User: The target is dihydrodipicolinate reductase from Rhodobacterales: MCPKTNRFPPTVNAMSVPMALVLVMSLATPCWAQGTQNIRTRDEFLALVEGARLSTLGMVMRIRGDGSITGRAFGTPLRGTWDWSDTYFCSALRFGGRNHARNCQTVMVISHTLRMTEDEGRGLFTDFWLRR

My starting binder is this nanobody: QVQLQESGGGLVQAGGSLRLSCAASGSLFSNDAMGWYRQAPGKEREFVATILRGGSTDYADSVKGRFTISRDNAKNTVYLQMNSLKPEDTAVYYCAVAKWYPDRLVDRILYWGQGTQVTVSS

Where does it sit?

Reply: Binder Ala33 in CDR1 and Ala98 in CDR3 rest against two hydrophobic target loop residues, Leu57 and Phe74. CDR3 also reaches target Phe95 and Leu124, while the framework meets target Trp129. Numbering runs sequentially along each chain, without an antibody scheme. All structures and binding effects here are computed, not measured. Each variant is compared with the reference, the best design so far.

User: Does p.Ala96Trp with p.Arg108Asp improve predicted binding?

Reply: No, it makes predicted binding far worse. Binder Ala96 grazes target Leu57, and binder Arg108 lies against target Phe74. The variant has no reliable pose, so crowding by tryptophan and loss of the long arginine chain are only possible causes.

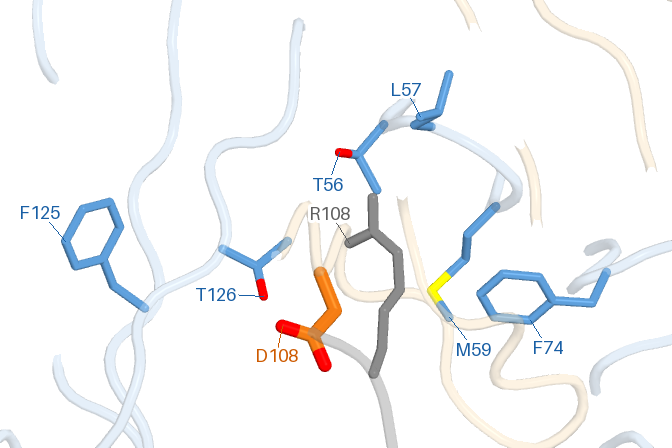
p.Arg108Asp on the reference pose near target Leu57 and Phe74, with the old side chain gray, the new orange and target residues blue. Each close-up shows one of several predicted models, with close polar atoms joined by dashes; the description keeps to bonds found in a majority of the models.

User: Would ordering p.Ser56Gly with p.Lys99Arg give me a better binder?

Reply: No, a worse one is predicted. Neither original residue, in CDR2 and CDR3 respectively, touches the target consistently, and the variant cannot be placed confidently. Contacts don't explain this decline.

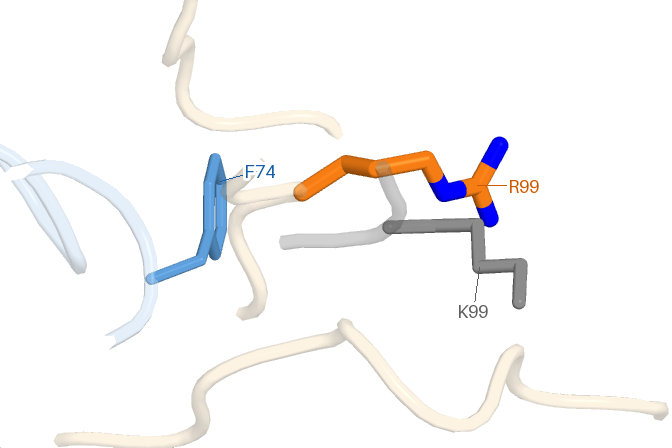
p.Lys99Arg on the reference pose beside target Phe74.

User: Should I expect p.Leu110Tyr to boost binding?

Reply: No, expect about the same. Binder Leu110 only brushes target Leu57, whereas tyrosine packs against target Leu57 and Thr126 and hydrogen-bonds to Thr56. The pose shifts, and binder Arg108 gains a salt bridge to target Glu118. The added contacts bring no net benefit, so the reference stays.

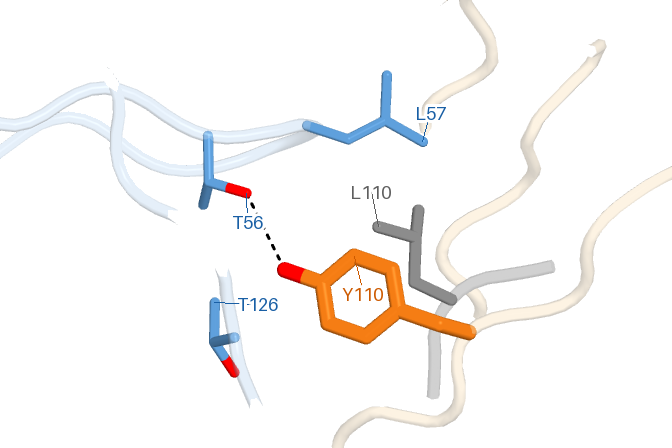
p.Leu110Tyr with target Thr56, Leu57 and Thr126.

User: Does p.Gly35Arg weaken or strengthen the modelled grip?

Reply: It weakens it in the prediction. Binder Gly35 in CDR1 just reaches target Leu57. A long, charged side chain may fit poorly beside that leucine, though no dependable pose confirms this.

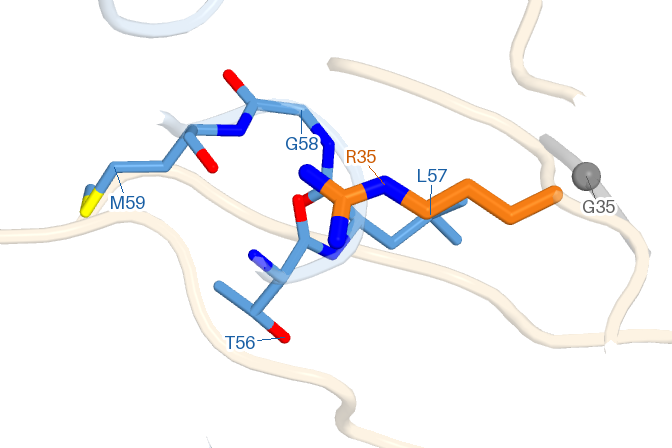
p.Gly35Arg on the reference pose near target Leu57 and Gly58.

User: Is p.Leu52Phe with p.Ala98Gly neutral for binding?

Reply: No, it's predicted to be detrimental. Binder Leu52 in CDR2 and Ala98 both contact target Phe74. Enlarging one and removing the other's methyl group could spoil that fit, but the new pose is uncertain and neither change is isolated.

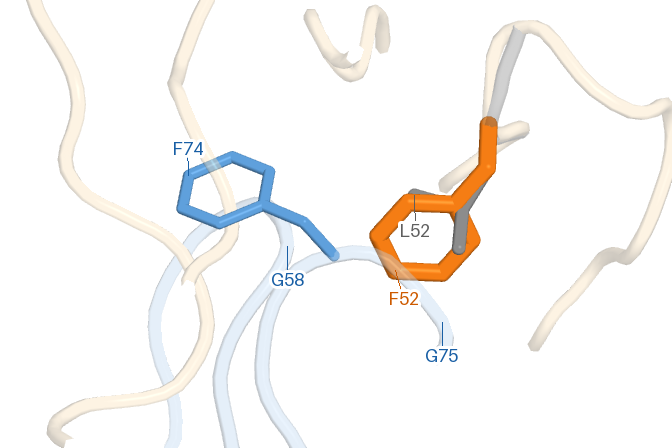
p.Leu52Phe on the reference pose near target Phe74 and Gly75.

User: Could p.Asp32Gly with p.Leu52Gly boost binding?

Reply: No, it reduces predicted binding, leaving no convincing pose. Binder Asp32 in CDR1 skims target Phe74, which binder Leu52 presses against. Two glycines may uncover that ring and loosen both loops.

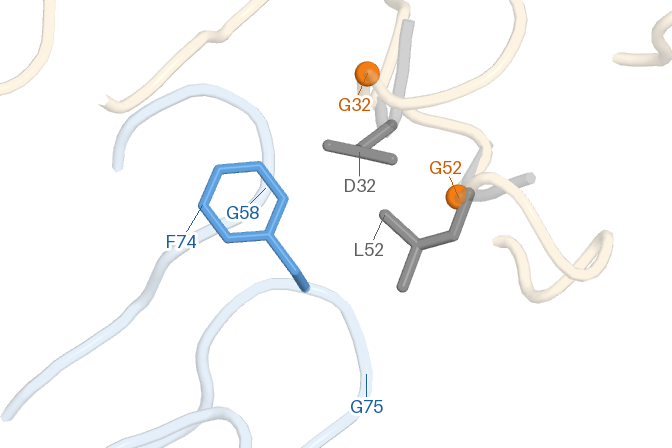
p.Asp32Gly and p.Leu52Gly on the reference pose near target Phe74 and Gly75.

User: Does p.Leu52Asp with p.Ala98Lys improve predicted binding?

Reply: No, it's computed as roughly neutral. In a shifted pose, binder Asp52 still meets target Phe74, adding a salt bridge to target Arg72 and a hydrogen bond to the target Gly75 backbone. Binder Lys98 keeps target Leu57 but loses Phe74, while binder Thr50 and Asp58 gain hydrogen bonds. Gains and losses may cancel.

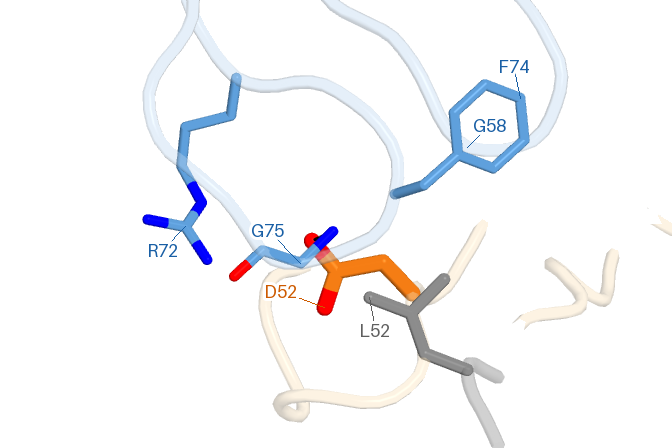
p.Leu52Asp with target Arg72, Phe74 and Gly75.

User: Would p.Asp32Leu with p.Val106Leu give me a better binder?

Reply: No, a worse one is expected. Binder Asp32 borders target Phe74, and binder Val106 in CDR3 leans on target Leu124. Extra bulk at 106 might be unwelcome, but the variant's placement is unreliable and either change could be responsible.

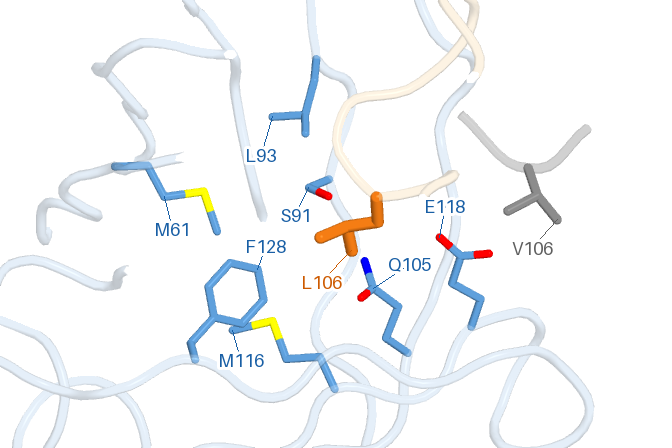
p.Val106Leu on the reference pose near target Leu93, Met116 and Glu118.

User: Should I expect a boost from p.Arg108Trp?

Reply: No, expect essentially unchanged binding. The pose moves, and tryptophan keeps arginine's contact with target Phe74 while adding Thr56, Met59 and Thr126. This patch apparently accepts a broad ring without rewarding it.

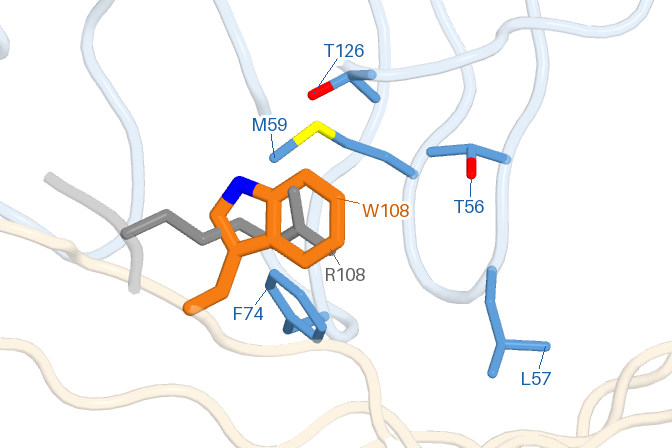
p.Arg108Trp with target Thr56, Met59, Phe74 and Thr126.

User: Does p.Gly35Leu with p.Ala98Phe loosen or tighten the modelled grip?

Reply: It is predicted to loosen it. Both small binder residues lie by target Leu57, so larger ones may hold that loop away despite being hydrophobic. Without a trustworthy pose, that remains an inference.

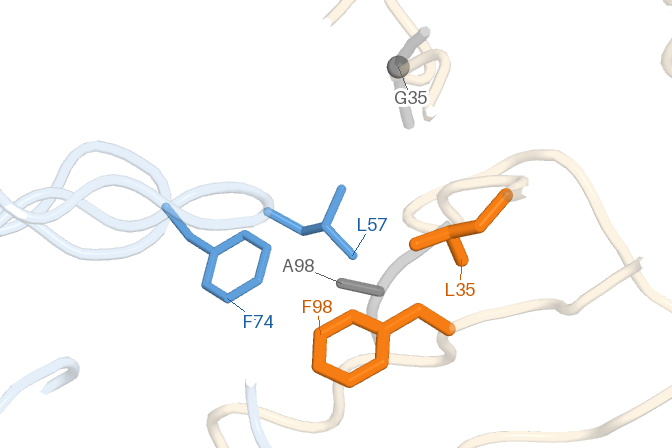
p.Gly35Leu and p.Ala98Phe with target Leu57 and Phe74.

User: Is p.Gly35Met a neutral change?

Reply: Yes, about neutral in the prediction. Methionine loses glycine's faint contact with target Leu57 as the binder resettles. Binder Asn31 replaces Ala33 against target Phe74, and binder Tyr37 gains a hydrogen bond to target Asp127, perhaps compensating.

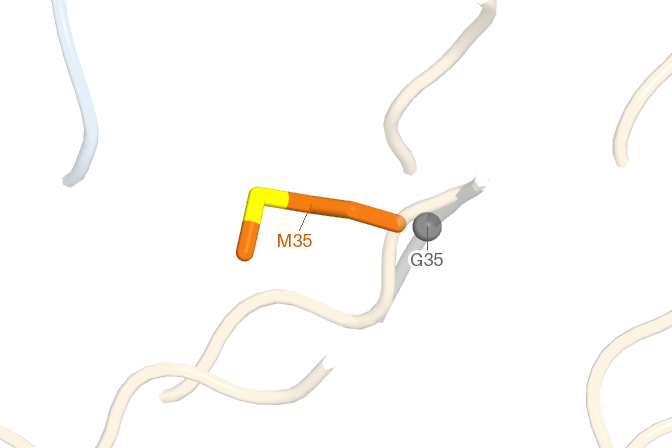
p.Gly35Met, with the reference binder laid onto the new pose.

User: Could p.Arg108Phe raise predicted affinity?

Reply: No, computed binding stays about level. In a shifted pose, phenylalanine retains target Phe74 and adds Met59 and Thr126. Like tryptophan, it offers no clear advantage over arginine, and the starting design remains the reference.

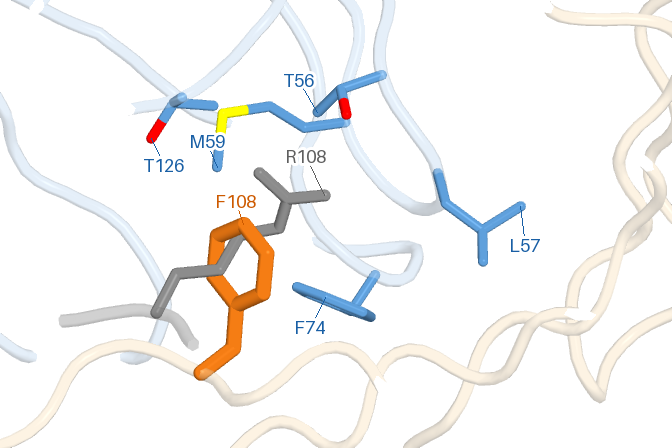
p.Arg108Phe with target Met59, Phe74 and Thr126.

User: Does p.Asp103Glu with p.Val106Gly improve predicted binding?

Reply: Yes, the prediction improves, and this becomes the reference. In CDR3, Glu103 grazes target Arg98, as aspartate does, and also His100. Binder Gly106 trades valine's packing against target Leu124 for light contact with Met59 and Thr126. These contacts hardly explain the gain. Glycine may let the loop settle better, but neither change can be credited alone.

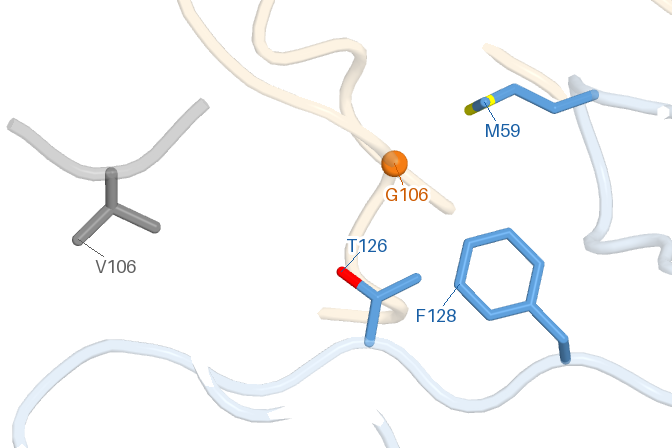
p.Val106Gly near target Met59 and Thr126, with the earlier binder laid onto the new pose.

User: Would ordering p.Met34Ser give me a better binder than I have now?

Reply: Yes, a better one is predicted, so it joins the reference. Both methionine and serine at this CDR1 position only skim target Leu57, suggesting an indirect effect. Binder Arg108 gains a hydrogen bond to that leucine's backbone, while binder Tyr37 stops packing against it.

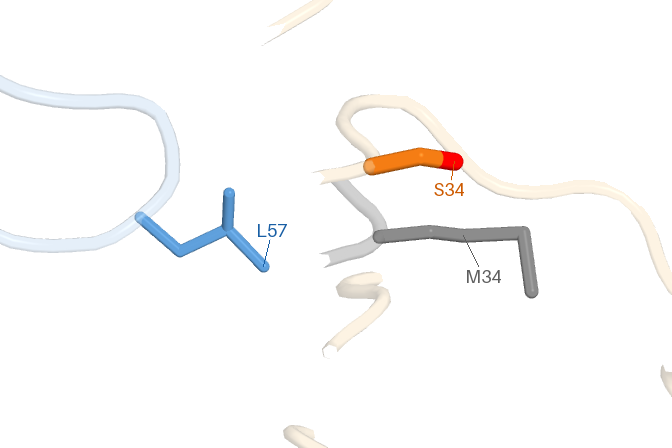
p.Met34Ser with target Leu57.

User: Should I expect p.Trp100Tyr to boost binding?

Reply: No, expect a steep decline. Binder Trp100 in CDR3 spans target Ala73, Phe74 and Phe95. Tyrosine yields no reliable pose, perhaps because its smaller ring and polar hydroxyl cover this hydrophobic patch poorly.

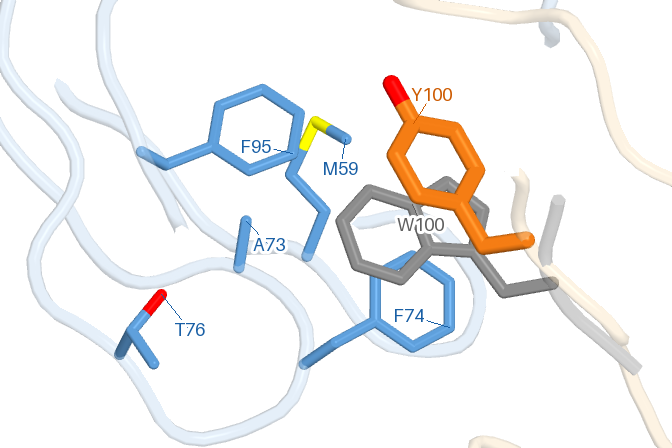
p.Trp100Tyr with target Ala73, Phe74 and Phe95.

User: Does p.Trp100Val with p.Arg104Lys weaken or strengthen the modelled grip?

Reply: It greatly weakens the predicted grip, and the pose is unresolved. Valine removes the large ring, while lysine keeps the charge but may not reproduce binder Arg104's salt bridges to target Glu118 and Asp119. Given the tyrosine result, losing tryptophan could be enough.

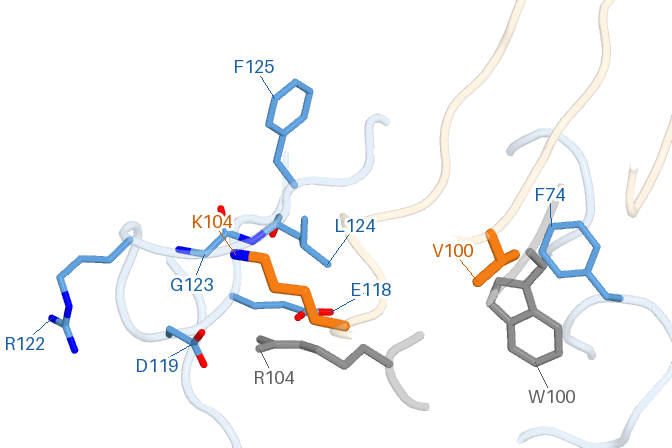
p.Trp100Val and p.Arg104Lys on the reference pose near target Phe74, Glu118 and Asp119.

User: Is p.Phe29Thr with p.Gly106Val neutral?

Reply: No, it's predicted to be highly detrimental. Binder position 29 has no steady target contact either way. Gly106 in the reference hydrogen-bonds through its backbone to target Glu118, whereas valine merely packs there. The pose shifts, separating binder Trp100 from target Ala73 and binder Leu105 from target Leu78. This fits a preference for glycine, though threonine could also disturb CDR1.

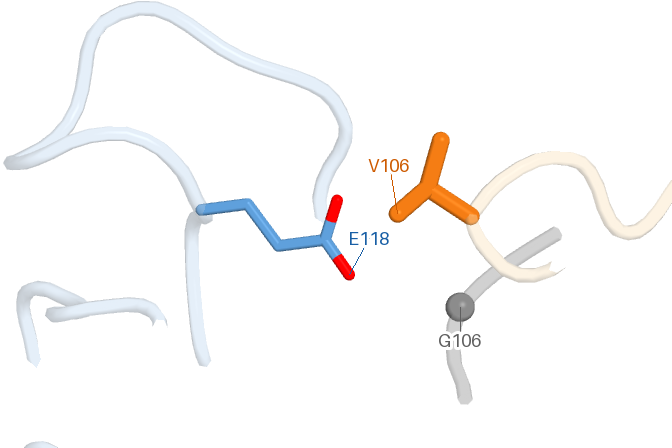
p.Gly106Val beside target Glu118, with the reference binder laid onto the new pose.

User: Could p.Asp107Leu boost binding?

Reply: No, predicted binding falls sharply. Binder Asp107 in CDR3 rests on target Leu124, but leucine moves to target Thr56, Leu57 and Phe74, with a backbone hydrogen bond to Thr126. Binder Glu44, Phe47 and Ala98 lose target His112, Arg131 and Phe74, respectively. The hydrophobic side chain may draw the binder into a poorer arrangement.

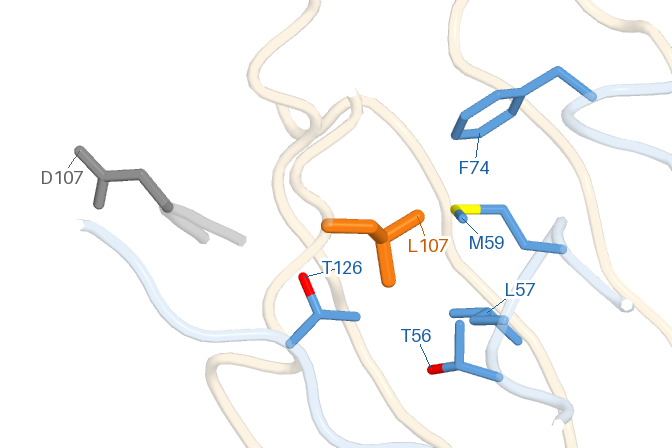
p.Asp107Leu near target Thr56, Leu57 and Phe74, with the reference binder laid onto the new pose.

User: Which design comes out best?

Reply: The one carrying p.Met34Ser, p.Asp103Glu and p.Val106Gly. It is predicted to be far better than the start, with moderate confidence in its interface: QVQLQESGGGLVQAGGSLRLSCAASGSLFSNDASGWYRQAPGKEREFVATILRGGSTDYADSVKGRFTISRDNAKNTVYLQMNSLKPEDTAVYYCAVAKWYPERLGDRILYWGQGTQVTVSS

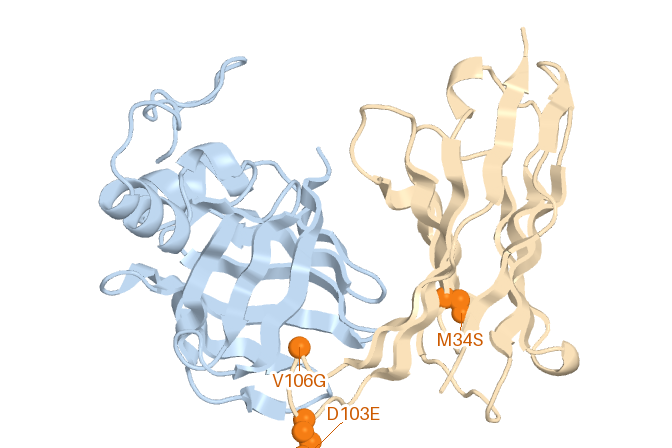
The final complex, with the target pale blue, the binder pale orange and the changed side chains as orange spheres.

User: What does this target want from a binder?

Reply: The predictions favor close cover of target Leu57, Phe74 and Phe95. On the binder, that means tryptophan at 100, supported by small alanines at 33 and 98 and leucines at 52, 105 and 110. Around them, binder Tyr37 and Arg108 hydrogen-bond to the target Leu57 backbone, binder Arg104 pairs with target Glu118 and Asp119, and binder Asp58 pairs with target Arg131.

They also favor serine at binder position 34, and glycine at 106 together with glutamate at 103. Aromatic rings at 108 or 110 are tolerated without benefit. They argue against shrinking Trp100, arginine at 35, leucine at 107 and, from paired changes only, bulk at 106. Extra contacts alone do not ensure better predicted binding.